# Mutations in a minibinder against a MarR family regulator

The target was a MarR family transcriptional regulator from Micrococcales.

Target sequence: MTQSAPVLTSHRSSQVGEVLAAVIRLSRSLANPRSTPFGSTVLTRTQLDVLFFLAHAPDSVTPGQLAALLQVTPGAVTQLVDQLREHDMVEQFASDQDGRVRLLRLTTSARSQVETFESIAIQRCAPWFDTLTDEALTDLAGLLAQVKGGS

Starting binder sequence: MSRKERIEREFKRQYLEERIRDLEFLIDFTIFLLENFDVSEERRRDLEESLVDFIEMYAEAVRELEEVERQ

All structures and binding effects described here were computed from models, and none was measured.

## The binder's first helix

The first step introduced Glu8Met + Tyr15Glu + Asp22Gly into the binder and was predicted to destabilize the complex severely. In the starting design, Glu8 hydrogen-bonded to the target's Thr41 and lay against His87, Tyr15 rested on Val42, and Asp22 formed a salt bridge with Arg45. The variant could not be placed reliably on the target. Losing any of these interactions might have been responsible, as might the flexibility of a glycine within a helix. The starting design remained the template, meaning the best design so far, on which each step was made.

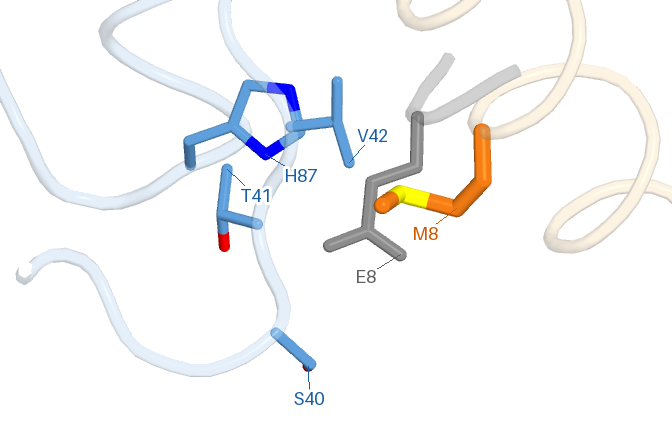
Binder mutation Glu8Met beside target Thr41, Val42 and His87, with the old side chain in gray, the new one in orange and target residues in blue. Dashes in these pictures mark polar contacts in a single prediction; the text goes by what most predictions agree on, which may be fewer bonds.

In comparison with the template, the binder carrying Glu18Leu showed a large loss of predicted affinity. Glu18 had lain against the target's Thr44 and Arg45, holding the arginine through both a salt bridge and a hydrogen bond to its backbone. A leucine side chain can form neither bond, which probably explains why no dependable complex emerged. Glu18 was kept.

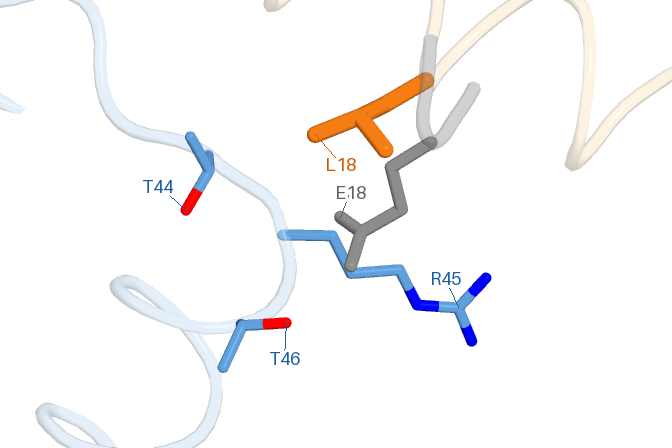
Binder mutation Glu18Leu beside target Thr44, Arg45 and Thr46.

Modelled engagement of the target persisted essentially unchanged with Arg3Tyr. Near the start of the helix, Arg3 had formed a salt bridge with the target's Glu86, whereas the tyrosine hydrogen-bonded to that glutamate and leaned against it. A positive charge therefore seemed dispensable here, but the exchange offered no clear advantage and was not adopted.

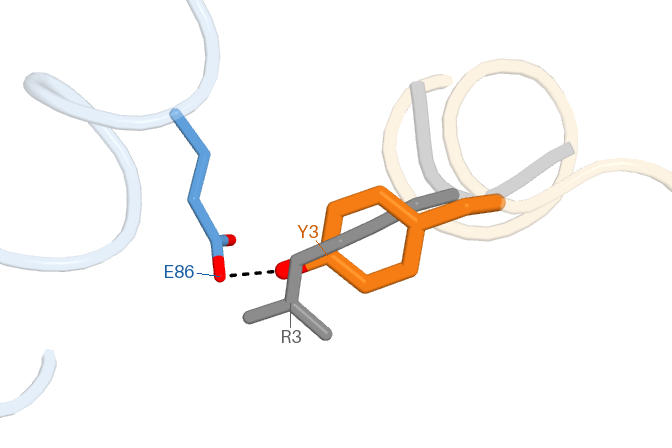
Binder mutation Arg3Tyr beside target Glu86.

## The target helix bearing Leu20, Ile24 and Arg28

Ser50Gln, in the binder's second helix, was expected to lower affinity sharply. The small serine had sat against the target's Arg28, and with glutamine the binding arrangement became uncertain. A longer polar side chain may have been hard to accommodate without partners for its amide, although no trustworthy contacts were available to confirm this. The mutation was discarded.

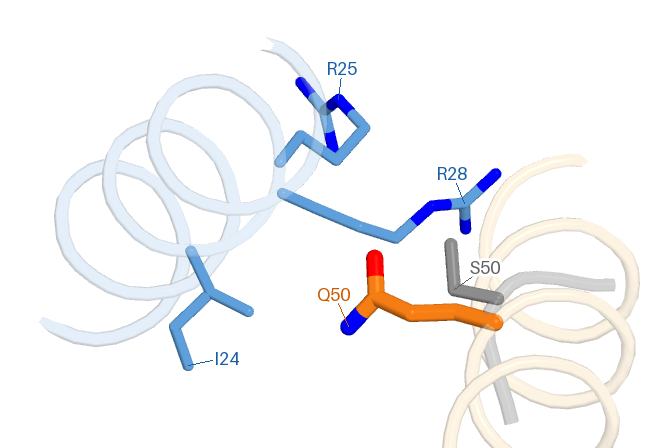
Binder mutation Ser50Gln beside target Ile24, Arg25 and Arg28.

The next step, Phe54Thr, greatly destabilized the computed complex. One turn along from Ser50, the ring of Phe54 had covered the target's Ile24, Ser27 and Arg28. Threonine is much smaller, partly polar and less suited to a helix, so it probably could not maintain that cover. The variant had no well-defined position on the target, and Phe54 stayed.

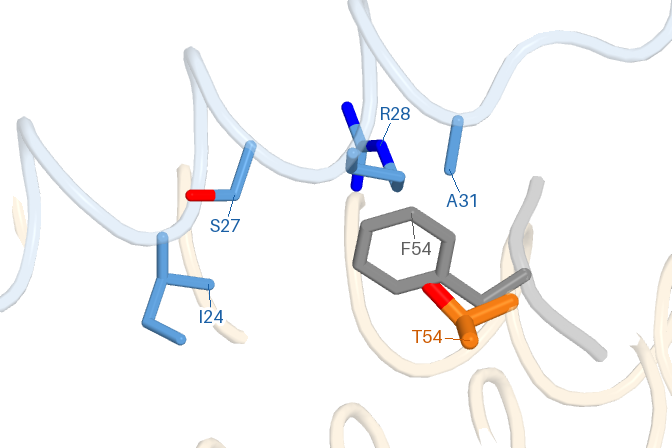
Binder mutation Phe54Thr beside target Ile24, Ser27, Arg28 and Ala31.

Relative to the template, the binder carrying Ser50Asp lost predicted affinity, though less heavily than the glutamine variant. An acid might seem a natural partner for the target's Arg28, which the serine had touched, yet no reliable complex was obtained. Binder residues Glu49 and Asp53 already paired with that arginine, so another carboxylate may have crowded like charges together while burying poorly. The template was unchanged.

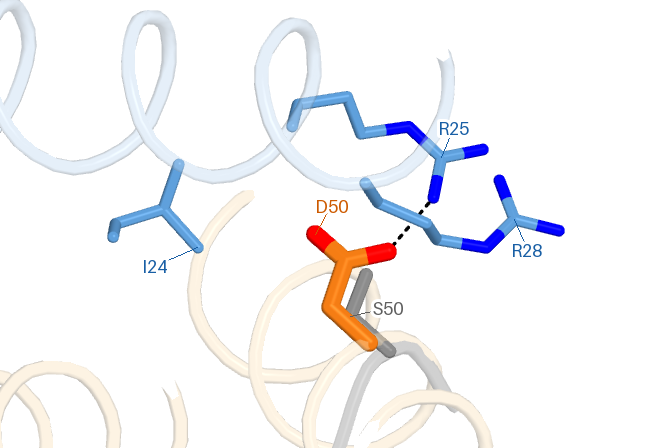
Binder mutation Ser50Asp beside target Ile24, Arg25 and Arg28.

Predicted engagement waned drastically with Leu33Glu. Toward the end of the first helix, Leu33 had made a hydrophobic contact with the target's Leu20, and the glutamate variant found no convincing way to dock. Pressing a carboxylate against a leucine would strip away its water without supplying a partner, the likely reason for the loss. This mutation was also set aside.

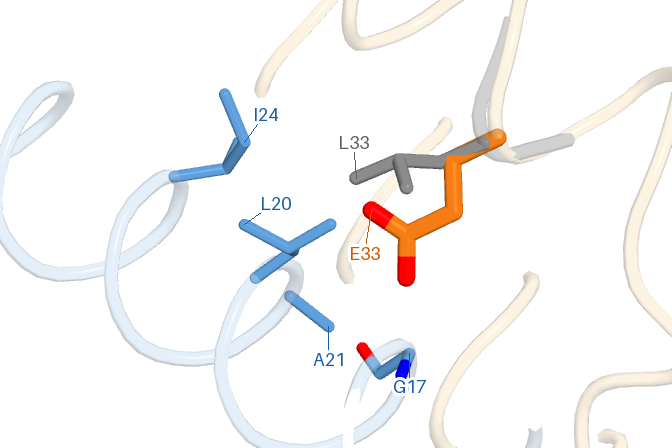
Binder mutation Leu33Glu, with the variant laid onto the earlier design's pose, beside target Gly17, Leu20, Ala21 and Ile24.

Ser50Phe was expected to raise affinity for the target. Where serine had reached only the target's Arg28, the phenylalanine spread across Ile24, Arg25 and Arg28. The gain came even though binder Glu49 lost its salt bridge to Arg28 and Phe54 lost contact with Ser27. Taken with the glutamine and aspartate results, this suggested that the site rewarded nonpolar surface, since an aromatic ring can cover both an isoleucine and the hydrocarbon stems of arginines. The variant became the template.

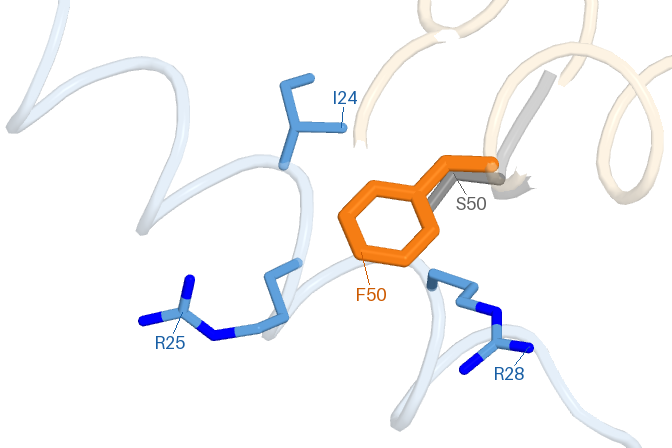
Binder mutation Ser50Phe beside target Ile24, Arg25 and Arg28.

## Along the first helix and into the connecting loop

Asp22Arg was predicted to destabilize the complex. It replaced the salt bridge to the target's Arg45 with an arginine lying against that same residue, bringing like charges together. Nearby, binder Tyr15 gained contact with Thr44, and Glu18 gained hydrogen bonds to Thr44 and the Thr46 backbone. Farther away, however, binder Arg3, Glu8 and Phe11 lost interactions with target Glu86, His87 and Leu84, respectively. Repulsion may have shifted the whole helix, and Asp22 was retained.

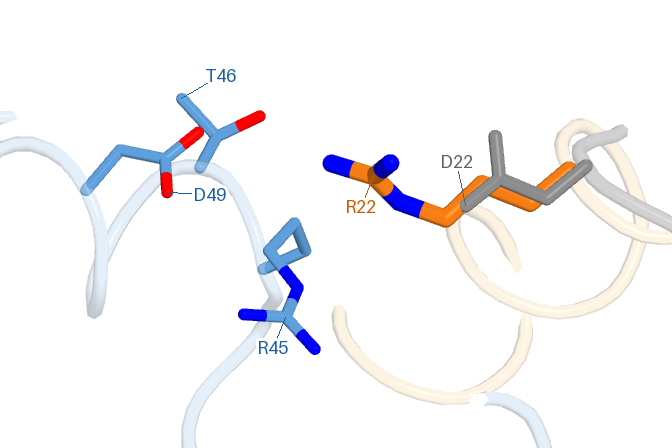
Binder mutation Asp22Arg beside target Arg45, Thr46 and Asp49.

Compared with the template, the binder carrying Asp38Asn showed no appreciable change in predicted affinity. This residue, in the loop between the binder's helices, made a backbone hydrogen bond to the target's Ser14 both before and after the mutation. Such a bond need not depend on side-chain charge, which would account for the indifference. The template kept its aspartate at this step.

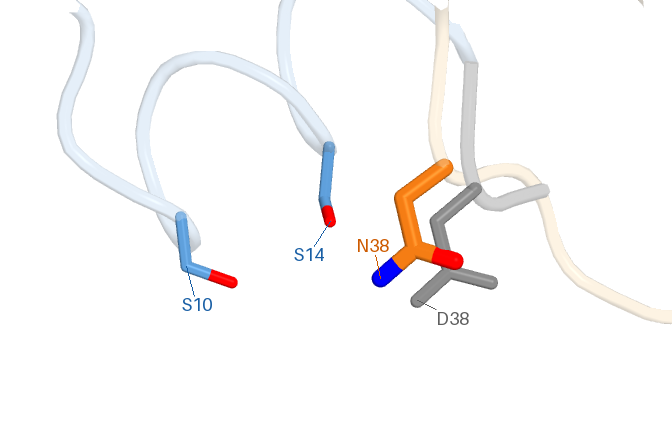
Binder mutation Asp38Asn beside target Ser10 and Ser14.

Modelled engagement by the Tyr15Gly + Phe29His + Leu33Phe variant fell steeply. In the template, Tyr15 rested on the target's Val42, Phe29 on Leu20 and Ile24, and Leu33 on Leu20. Glycine removed a side chain, histidine brought polarity to a hydrophobic patch, and phenylalanine added bulk beside it. With no credible complex to inspect and all the mutations made together, the loss could not be assigned to any one of them. None was carried forward.

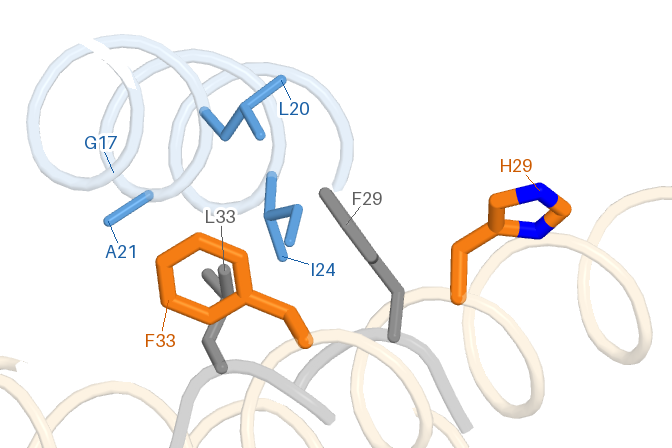
Binder mutations Leu33Phe + Phe29His beside target Gly17, Leu20, Ala21 and Ile24.

Val39Asn was expected to lower affinity. The loop valine had lain over the target's Gly17, where the absence of a side chain leaves the helix surface open, but asparagine made no lasting contact. In the same loop, Phe37 parted from target Val16 and Ser40 lost its backbone hydrogen bond to target Glu18. More distantly, binder Glu8 lost its hydrogen bond to His87. The nonpolar valine appeared to help seat the loop, and it was kept.

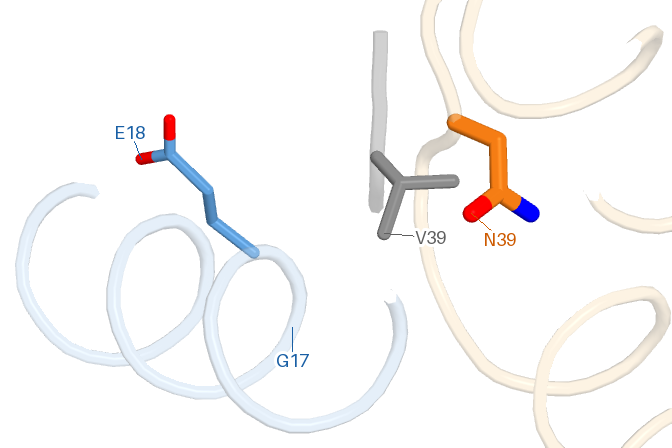
Binder mutation Val39Asn beside target Gly17 and Glu18.

The following step, Ile7Glu, strongly destabilized the predicted complex. Early in the first helix, Ile7 had nestled against the target's Glu86 and His87, whereas the variant could not be positioned with any certainty. The mutation probably both removed useful nonpolar contact and set a negative charge next to that of Glu86. It was rejected.

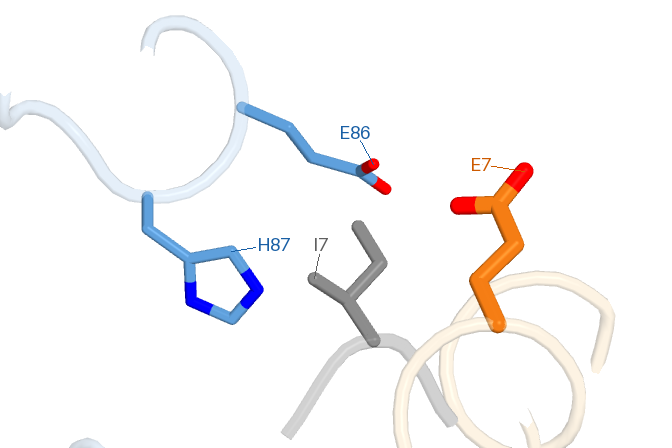
Binder mutation Ile7Glu beside target Glu86 and His87.

Against the template, the binder carrying Phe11Glu showed a loss of computed affinity. The ring had occupied a site lined by the target's Thr41, Leu43, Gln83, Leu84 and His87. Glutamate still touched Gln83 and formed hydrogen bonds with Gln47 and His87, but it gave up the threonine and both leucines, while binder Ile7 and Glu8 lost their hold on His87. The new polar bonds apparently could not repay the lost hydrophobic burial, so Phe11 remained.

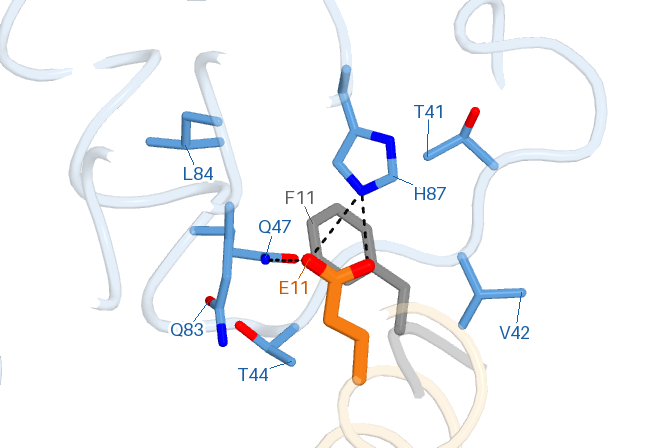
Binder mutation Phe11Glu beside target Thr41, Gln47, Gln83, Leu84 and His87.

## The patches around the target's Leu20 and His87

Predicted engagement intensified with Phe29Met + Leu33Val + Asp38Asn. Met29 preserved the phenylalanine's contacts with the target's Leu20 and Ile24, and Val33 touched Ile24 as well as Leu20. Asn38 only brushed Ser10, Ser13 and Ser14, in place of the earlier backbone bond to Ser14, and binder Leu26 gained contact with Ser27. Because Asp38Asn alone had been neutral, a closer fit of the smaller or more flexible hydrophobic residues was a plausible explanation, though neither was tested separately. All three mutations entered the template.

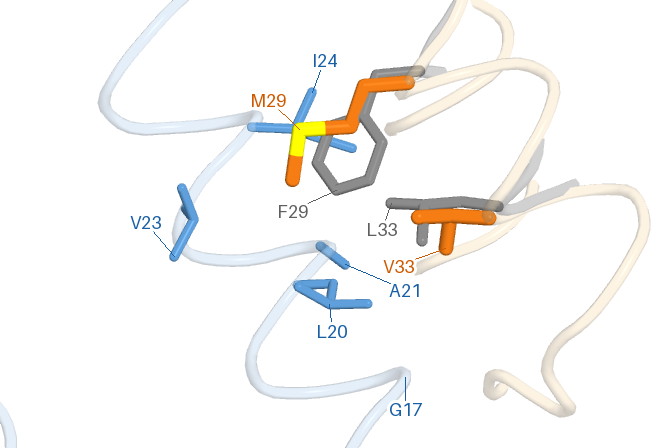
Binder mutations Leu33Val + Phe29Met beside target Gly17, Leu20, Ala21, Val23 and Ile24.

Arg3Pro was expected to raise affinity. The salt bridge to the target's Glu86 disappeared and the proline scarcely reached that residue, while binder Ile7 gained contact with Gln83. These contacts did not readily explain the gain. Proline is often well accommodated in the first turn of a helix and may have steadied it, and the tyrosine variant had already suggested that the charge was unnecessary. This design became the template.

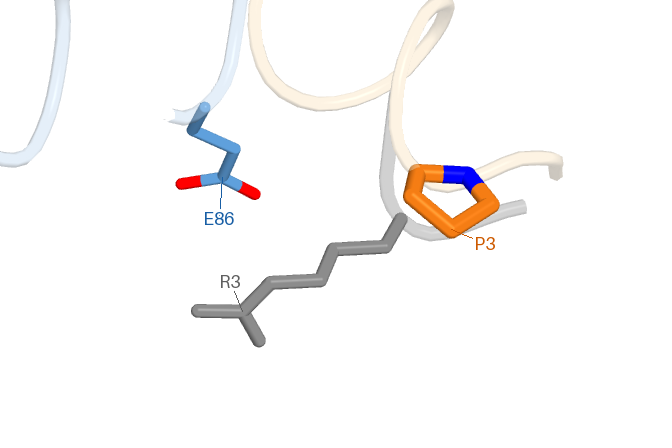
Binder mutation Arg3Pro beside target Glu86.

Val39Ile left the stability of the modelled complex about the same. Isoleucine lay over the target's Gly17 just as valine had. The adjacent binder residue Asn38 exchanged its hydrogen bonds to Ser10 and Ser13, and its packing against Ser14, for a backbone bond to Ser14. Considering the earlier result with asparagine, position 39 seemed to need a nonpolar side chain but to gain nothing from an extra carbon. Val39 was retained.

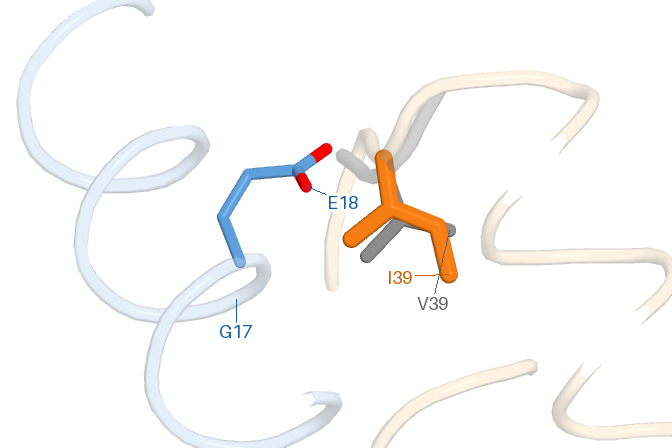
Binder mutation Val39Ile beside target Gly17 and Glu18.

In comparison with the template, the binder carrying Glu8Met + Phe11Ile + Met57Leu suffered a large loss of predicted affinity. Met8 still touched the target's His87 but lacked the glutamate's hydrogen bonds to it and to Thr41. Ile11 reached only His87, abandoning Leu43, Gln47, Gln83 and Leu84. In the second helix, Leu57 merely grazed Pro33, whereas methionine had rested on Ala31 and Asn32. Binder Ile7 also withdrew from Gln83 and His87, and Lys12 from Val42. Every mutated position lost contacts, so none could be singled out, and the template stood.

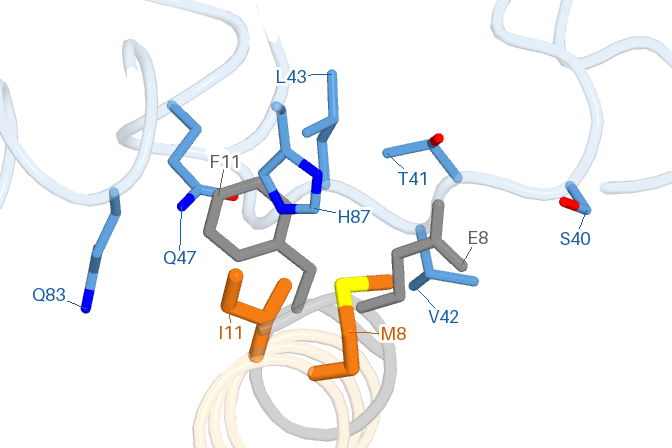
Binder mutations Phe11Ile + Glu8Met beside target Thr41, Leu43, Gln47, Gln83 and His87.

## The interface as a whole

The best design carried Arg3Pro + Phe29Met + Leu33Val + Asp38Asn + Ser50Phe. It was predicted to bind far better than the starting design, and its interface was modelled with confidence.

Final binder sequence: MSPKERIEREFKRQYLEERIRDLEFLIDMTIFVLENFNVSEERRRDLEEFLVDFIEMYAEAVRELEEVERQ

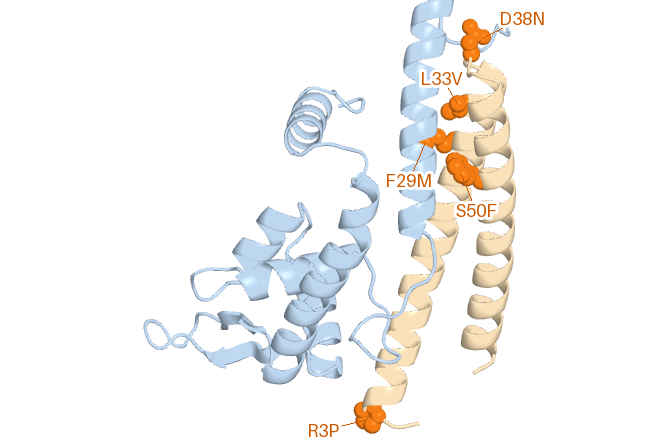
The final complex, with the target in pale blue, the binder in pale orange and side chains that differ from the start as orange spheres.

The predictions favored nonpolar cover along the target helix running from Gly17 to Arg28. This came from phenylalanines at binder positions 50 and 54 over Ile24 and the arginine stems, Met29 and Val33 at the patch formed by Leu20 and Ile24, and valine or isoleucine at position 39 over Gly17. Around the target's His87, they favored a hydrophobic residue at binder position 7 and an aromatic ring at position 11, reaching Leu43 and Leu84. Binder Glu8 added hydrogen bonds there, although its contribution was never isolated.

Charge was favored most clearly opposite the target's Arg45, which was held by acids at binder positions 18 and 22. The salt bridge from position 3 was expendable, with proline preferred, and position 38 accepted aspartate or asparagine. The changes to avoid, according to the models, were acids at binder positions 7, 11, 33 and 50, amides at 39 and 50, a small polar residue at 54, and either a nonpolar residue at 18 or a positive one at 22.